Designing an antibody Fv against a phage tail assembly protein

How can an antibody cover greasy side chains while also satisfying the charges beside them? That is the problem posed by this site on a Rhodocyclales phage tail assembly protein, where helices and loops mix leucine, methionine, phenylalanine and proline with arginines and acidic residues.

Target sequence: MDTKTITLETPLPRGETKIDSLTLRKPNVGALRGVSLRALLDMEANAIATVLPRISEPCLVAAEINTMAAPDLLQTGMVIAGFFLPREALAEANASVGSLT

Starting Fv: VH: QVQLQESGPGLVKPSETLSLTCTVSGGSLSGNLWSWIRQPPGKGLEWIGYITRSGLRAYNPSLKSRVTISVDTAKNQFSLNLNSVTAADTAVYYCARLDIVLNDSGHWIWIMDVWGQGTPVTVSS VL: DIVMTQSPLSLPVTPGEPASMSCRSSQSLLHSDGNNYLDWYLQKPGQSPQLLIYLASNRFSGVSDRFSGSGSGTNFTLKISRVEAEDVGVYYCMQLYQIPFTFGPGTKVDIK

Here is the predicted structure of the unmutated complex.
């Protein structure tokens, strides 16, 4: 899985508009620089917050991430961890990232 | 050196719940997939499922309706509950660690590198 | 589910001689990252399985260089260059390409 798009429960303000969805890509080695993959798999908030701006479209800034609602940060963490978990069979993969939780 | 040890009752009655615990020593639960595998007498191995320390989990679809894997981080343990057992669930049950490593090509991959000794479970009246 | 098969199911061996066994999968284990998600385990009599080879061809830490793995896609081979008495047991292949992870039926290696 190369990318995953999520809908934010609480859109993030950006000027006079808002960000209501993010597309996340699988982190490469550069995106993991200074970040423990084990901490991402443990869903540690600081690890998620460090990686998220490196892999998101639109690219988020630290202030936006720091105000993100907890359910949304958790959803991004589950997507990020999911890129590294073993893949499900194709039929279950089409239903799938939420079934790992 | 990480070590895994299964524990639980060796005999379970049909229709009841099989409950096993794996105790992890020499390391933490962090960053791994903690797995259950079983081996019926004289037969091959069947993967049951895994759990992460954070509670992300996956199950073999053949068992998914009856299985729950859980983690207790305070005790450094993870557990298997298998409901409504029959004689077909008689097996040696192993816990195992899937560890994540960076391979020579720069990809993160899972390897099942540490196994418990196994605990035999018989389902019988 | 990915069905794994192994041949031979029983492999009598003579110490000092080479041995070879194969594993087939019902679909390709070659991922788009270029890796074959196929591992080999040895279960010695009365013991739990131990990892020998991961990603088709990589020896796990501490495993003798007498063991080598090869193959790609749906066909994989494990070779022992010189069999020793401690190599007796059942050799399983397992795919980690997708859930559920599945094992082959095993190749039982015994001394002739």
């Amino acid at each position: 899985m190369d990318t995953k798009t999520i809908t934010l429960e609480t859109p993030l303000p950006r000027g006079e508009t808002k960000i209501d969805s993010l597309t996340l890509r699988k982190p490469n080695v550069g995106a993991l620089r200074g970040v423990s993959l084990r901490a991402l798999l443990d869903m540690e908030a600081n690890a998620i917050a460090t990686v998220l701006p490196r892999i998101s479209e639109p690219c988020l800034v630290a202030a936006e991430i720091n105000t993100m609602a907890a359910p949304d940060l958790l959803q991004t963490g589950m997507v990020i961890a999911g890129f590294f978990l073993p893949r499900e069979a194709l039929a279950e993969a089409n239903a799938s990232v939420g079934s790992l939780t | 050196q990480v070590q895994l040890q299964e524990s639980g009752p060796g005999l379970v009655k049909p229709s009841e719940t099989l409950s096993l615990t794996c105790t992890v020593s020499g390391g933490s639960l962090s960053g791994n997939l903690w797995s259950w595998i079983r081996q019926p007498p004289g037969k091959g191995l069947e993967w049951i499922g895994y759990i992460t320390r954070s509670g992300l989990r996956a199950y073999n679809p053949s068992l998914k309706s009856r299985v729950t894997i859980s983690v207790d981080t305070a005790k450094n343990q993870f557990s298997l509950n298998l409901n409504s057992v029959t004689a077909a669930d008689t097996a040696v049950y192993y816990c195992a660690r899937l560890d994540i490593v960076l391979n020579d090509s720069g990809h993160w991959i899972w390897i099942m590198d540490v196994w418990g000794q196994g605990t035999p479970v018989t389902v019988s009246s | 589910d990915i069905v794994m098969t192994q041949s031979p199911l029983s492999l009598p061996v003579t110490p000092g001689e080479p041995a070879s066994m194969s594993c087939r999968s019902s679909q390709s284990l070659l991922h788009s990252d270029g890796n074959n998600y196929l591992d080999w385990y040895l279960q010695k009599p009365g013991q739990s399985p131990q990892l020998l080879i991961y990603l088709a061809s990589n020896r796990f830490s501490g495993v003798s260089d007498r063991f080598s793995g090869s193959g790609s896609g749906t066909n994989f081979t494990l070779k022992i260059s010189r069999v020793e008495a401690e190599d007796v047991g059942v050799y399983y292949c397992m795919q980690l390409y997708q859930i559920p992870f599945t094992f082959g039926p095993g190749t039982k290696v015994d001394i002739k």

All structures and binding effects described here come from computer prediction, not from measurement at the bench. HC and LC mark the binder's heavy and light chains, each numbered sequentially, and residues without a chain label belong to the target. Each round makes a pair of replacements in the parent, the best design so far.

1. Problem: HC R53 forms a salt bridge with target D42, and LC Q98 rests against R87 and A89. What follows from HC R53H and LC Q98V? Solution: The pair is predicted to impair binding, so the parent stays. HC H53 hydrogen-bonds to D42, LC V98 keeps only A89, and HC I100 loses L41. Trading a charge pair for a hydrogen bond may contribute, as may the lost packing.

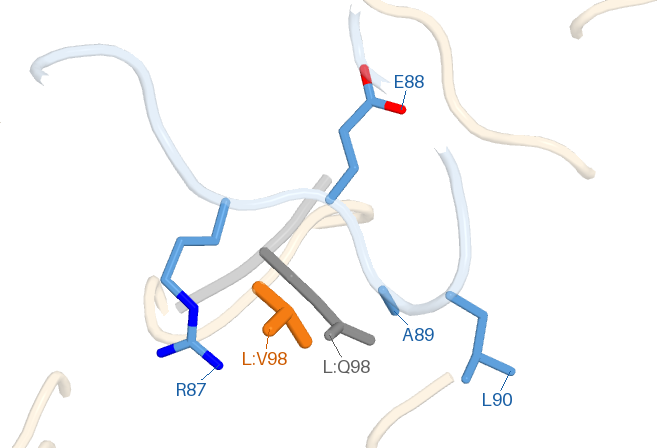
LC Q98V beside target R87, E88 and A89, with the old side chain gray, the new one orange and target residues blue. Dashes in these pictures mark polar contacts in a single prediction; some don't hold up in repeat predictions, and the text doesn't count them.

2. Problem: HC R57 only grazes target S99 and T101, while LC F101 lies against P86. How does HC R57H with LC F101L fare? Solution: The modelled interaction gets much weaker, and both are dropped. No reliable pose emerges. Aromatic faces stack well on proline, so losing the LC F101 ring is a plausible cause.

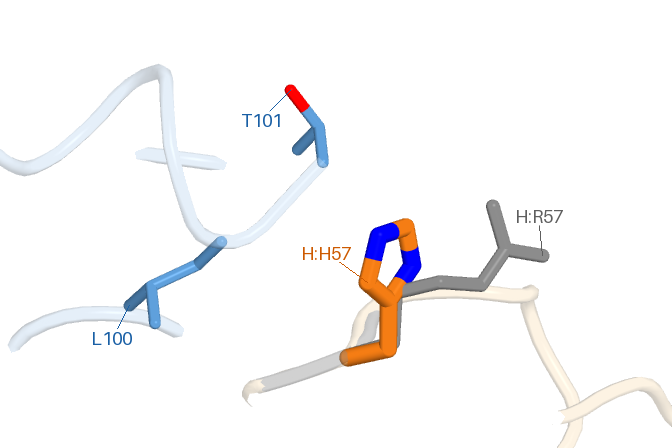
HC R57H near target L100 and T101, overlaid on the parent's pose.

3. Problem: HC S54 hydrogen-bonds to the backbone of target L41 and touches D42 and M43; LC F101 covers P86. What do HC S54Q and LC F101Y do? Solution: They are predicted to impair binding greatly and are discarded. HC Q54 bonds to the D42 backbone instead, LC Y101 hardly reaches P86, and HC G31 and HC I100 lose their backbone bonds to R38. A new salt bridge from HC K64 to E92 does not compensate. The larger side chains may nudge the binder out of register.

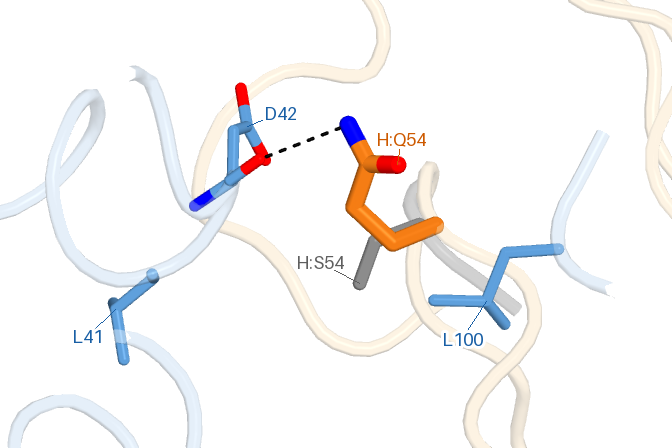
HC S54Q near target L41 and D42, with the parent laid onto the variant's pose.

4. Problem: In CDR-H3, HC W108 covers target L32, L37 and F84, while HC W110 touches L41 and P86 and hydrogen-bonds to the F84 backbone. What happens with HC W108M/W110I? Solution: Predicted binding falls sharply, and the tryptophans stay. The variant has no trustworthy pose. Methionine and isoleucine are hydrophobic too, but probably cannot match the broad indole surfaces, and isoleucine has no side-chain hydrogen-bond donor.

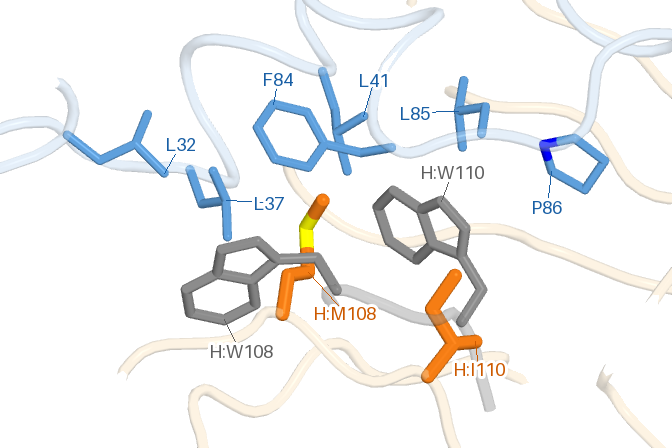
HC W108M/W110I with target L32, L37, L41, F84 and P86.

5. Problem: HC L33 contacts target P86, and HC L56 contacts L85. What is the effect of HC L33Q/L56Y? Solution: The modelled interaction becomes far weaker, leaving the parent in place. No dependable pose is found. A polar amide may suit the proline surface poorly, though the tyrosine could also be responsible.

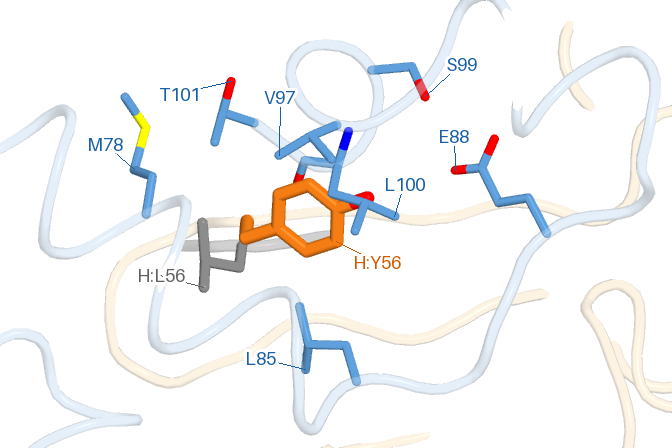
HC L56Y near target M78 and L85, overlaid on the parent's pose.

6. Problem: HC L56 sits on target L85, and LC Q98 on R87 and A89. What if HC L56Y is paired with LC Q98D? Solution: This is predicted to impair binding severely and is set aside. HC Y56 spreads over M43, M78, A81, L85, A93 and V97 and bonds to the M78 backbone. However, LC D98 lies near the like-charged E88, the HC R53 salt bridge disappears, and backbone bonds to R38 and R87 are lost. Repulsion or displacement by the bulky ring may outweigh the added packing.

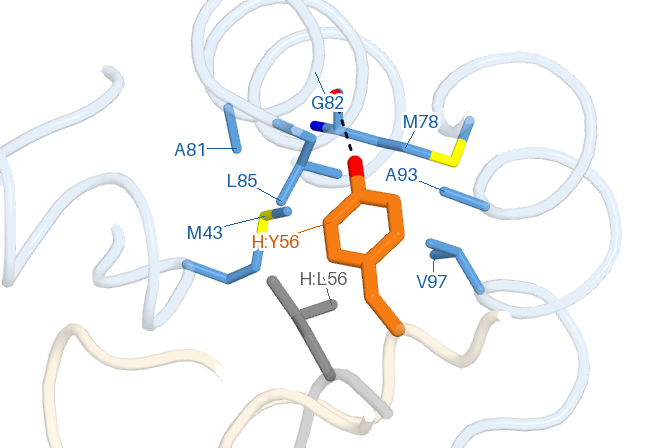
HC L56Y among target M43, M78, A81, L85, A93 and V97.

7. Problem: HC Y50 and LC F101 both press on target P86. What comes of HC Y50F and LC F101K? Solution: The modelled interaction weakens greatly, and neither is kept. The complex cannot be placed with confidence. Putting a charged lysine against proline seems the harsher change, but the missing hydroxyl is not tested separately.

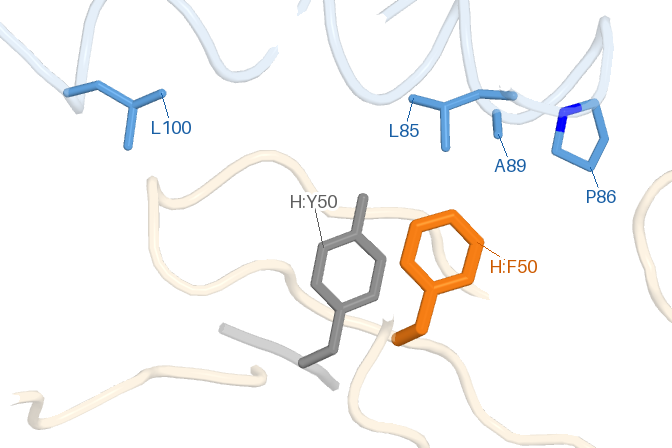
HC Y50F with target L85, P86 and A89.

8. Problem: In CDR-H1, the HC G31 backbone hydrogen-bonds to target R38 and D42, and HC L33 meets P86. How does HC G31S/L33I compare? Solution: A large loss of binding is predicted, so the parent stands. No convincing pose results. Glycine permits backbone shapes that serine disfavors, and isoleucine branches closer to the backbone than leucine, so either might distort the loop.

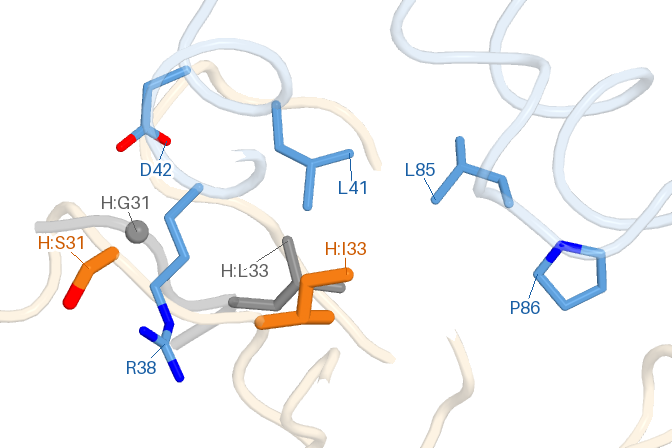
HC G31S/L33I with target R38, D42 and P86.

9. Problem: HC N103 has no persistent target contact. LC I99 touches target P86 and E88 and makes backbone-to-backbone bonds with R87 and A89. What do HC N103T and LC I99L bring? Solution: They are predicted to improve binding, and this variant becomes the parent. HC T103 still has no lasting contact. LC L99 keeps the packing and the R87 bond but not the A89 bond, and HC I100 loses its bond to R38. The contacts do not explain the gain.

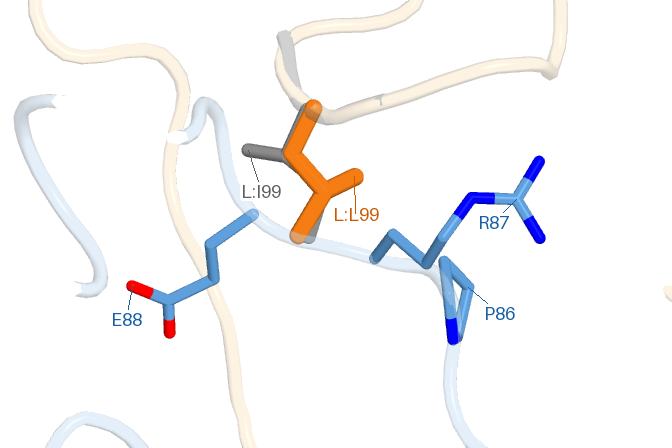
LC I99L beside target P86, R87 and E88.

10. Problem: HC S30 hydrogen-bonds to target D42, and HC L33 rests on P86. What results from HC S30T/L33I? Solution: The modelled interaction gets much weaker, and the pair is dropped. HC I33 reaches L85 as well as P86, and HC N32 bonds to R38, but HC T30 scarcely meets D42 and HC W108 loses F84. Branching near the backbone may shift CDR-H1 at the expense of those contacts.

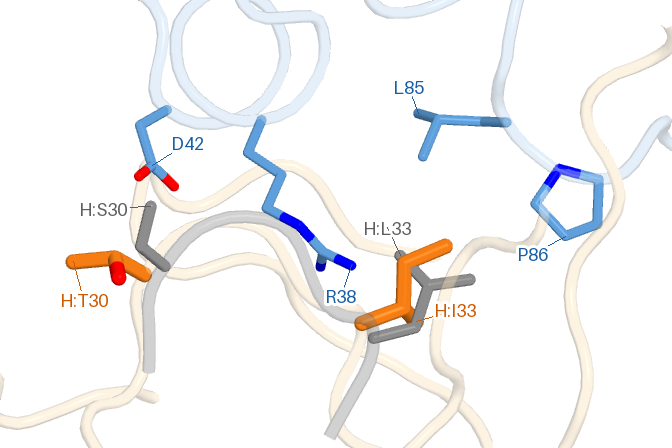
HC S30T/L33I with target R38, D42, L85 and P86.

11. Problem: HC Y50 lies on target P86, while HC G106 just brushes V29. What is expected of HC Y50H/G106R? Solution: It is predicted to impair binding and is not carried forward. The binder adopts a different pose, with HC H50 bonded to the A95 backbone and HC R106 in a salt bridge with D42. These polar links apparently do not make up for the earlier fit.

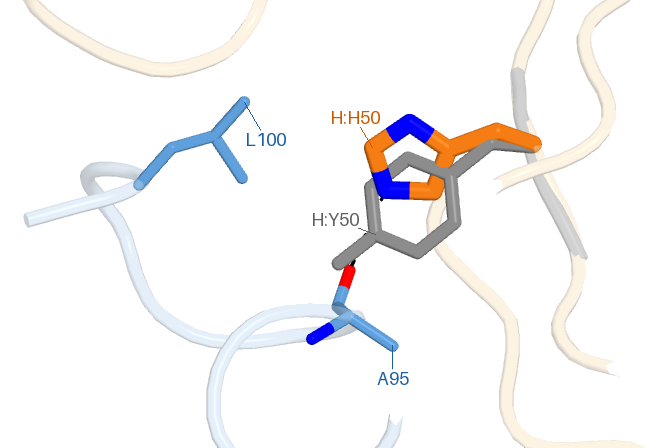
HC Y50H near target A95 and L100, with the parent laid onto the variant's pose.

12. Problem: HC S54 bonds to the target L41 backbone and touches D42 and M43; LC Q98 contacts R87 and A89. How do HC S54A and LC Q98E perform? Solution: The modelled interaction gets stronger, making this the new parent. HC A54 gives up the hydrogen bond but keeps the packing, and LC E98 touches only A89. HC Y50 gains L85, and HC L56 gains M43. A small nonpolar residue may let CDR-H2 settle closer, although the credit cannot be divided between the replacements.

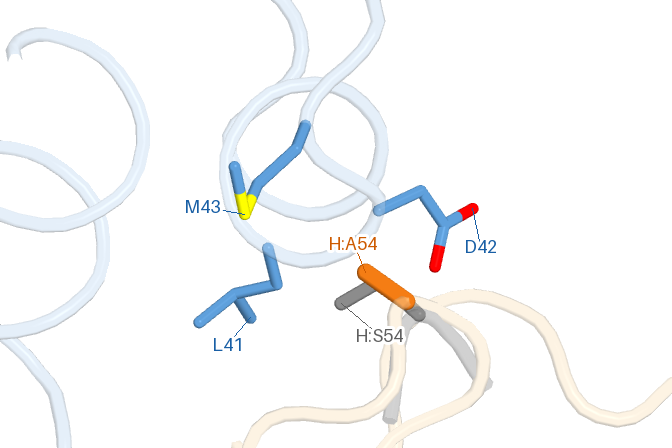
HC S54A beside target L41, D42 and M43.

13. Problem: HC L56 now spans target M43 and L85, and the LC Y97 backbone bonds to R87. What do HC L56F and LC Y97L change? Solution: Predicted binding is about the same, so the parent is retained. HC F56 adds M78 and A81, HC R53 regains a salt bridge with D42, and LC L99 bonds to A89 again. Meanwhile LC L97 barely meets R87, and HC G31, HC Y50 and HC I100 lose R38, L85 and L41, respectively. Gains and losses seem to cancel.

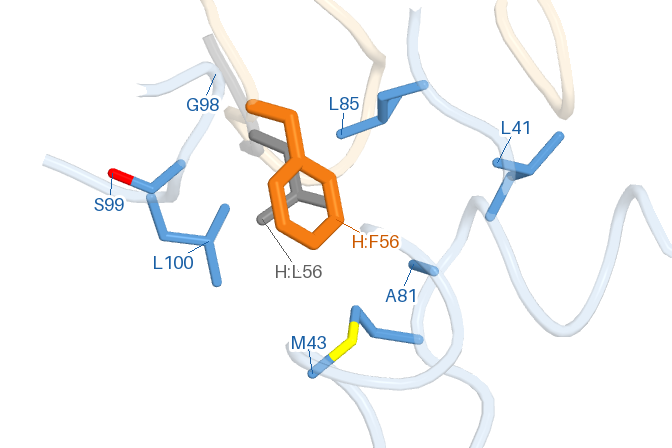
HC L56F with target M43, A81 and L85.

14. Problem: HC W110 covers target L41 and P86 and bonds to the F84 backbone; LC E98 touches A89. What about HC W110F with LC E98Y? Solution: The modelled interaction gets weaker, and both are passed over. HC F110 contacts L41, F84, L85 and P86, and LC Y98 lies along R87, E88 and A89. Yet the F84 hydrogen bond is gone, as is the one from HC S30 to D42. Those losses may matter more than the wider packing and new polar contacts elsewhere.

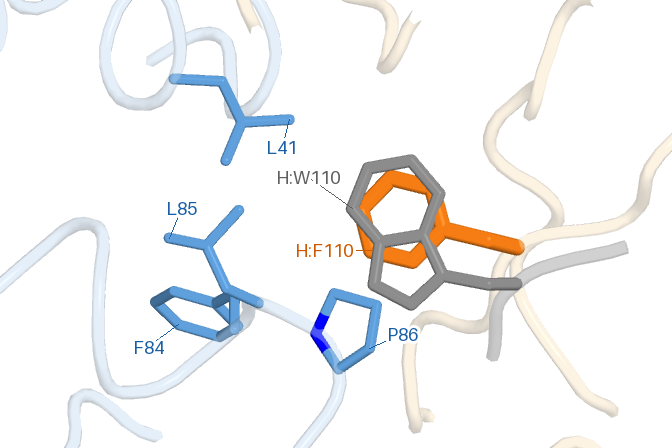
HC W110F among target L41, F84, L85 and P86.

15. Problem: HC L33 touches target P86, and HC I100 sits against L37 and L41. What does HC L33F/I100V do? Solution: It is predicted to impair binding heavily, and the parent remains. No reliable pose is obtained. Phenylalanine may crowd the proline, while the shorter valine may leave a gap at the leucines.

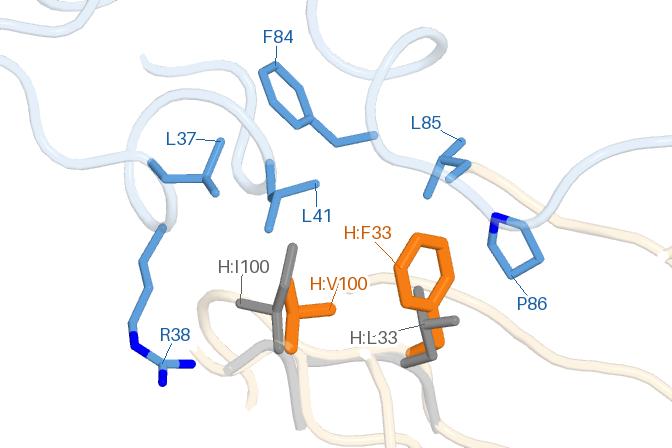
HC L33F/I100V with target L37, L41 and P86, overlaid on the parent's pose.

The best design is the round 12 variant, carrying HC S54A/N103T and LC Q98E/I99L. It is predicted to bind far better than the start, with a confidently modelled interface.

Final Fv: VH: QVQLQESGPGLVKPSETLSLTCTVSGGSLSGNLWSWIRQPPGKGLEWIGYITRAGLRAYNPSLKSRVTISVDTAKNQFSLNLNSVTAADTAVYYCARLDIVLTDSGHWIWIMDVWGQGTPVTVSS VL: DIVMTQSPLSLPVTPGEPASMSCRSSQSLLHSDGNNYLDWYLQKPGQSPQLLIYLASNRFSGVSDRFSGSGSGTNFTLKISRVEAEDVGVYYCMQLYELPFTFGPGTKVDIK

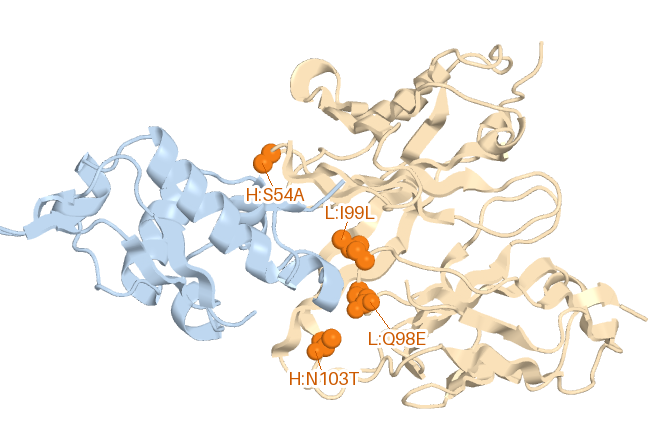
The final complex, with the target pale blue, the binder pale orange and side chains that differ from the start as orange spheres.

What does this target want? Because replacements come in pairs, lessons about single positions remain inferences. The predictions favor a nonpolar enclosure for target P86, built from leucines at HC 33 and LC 99 and aromatic rings at HC Y50, HC W110 and LC F101. Target L37, L41 and F84 suit the large hydrophobic side chains of HC I100, HC W108 and HC W110, the last also donating a backbone-directed hydrogen bond. Near target M43, they favor a small alanine at HC 54, with leucine or possibly phenylalanine at HC 56.

At the polar rim, the favored design pairs HC D99 with target R38 and keeps the small HC S30 and HC G31 at D42. Target R87 is held by LC H31 and the backbones of LC Y97 and LC L99. Glutamate is accommodated at LC 98, whereas the aspartate variant puts a like charge near target E88.

The predictions argue against replacing the CDR-H3 tryptophans, altering HC L33, HC Y50 or LC F101 around the proline, or placing tyrosine at HC 56. Extra contacts alone are a poor guide, since several variants gain packing or salt bridges while their predicted binding declines.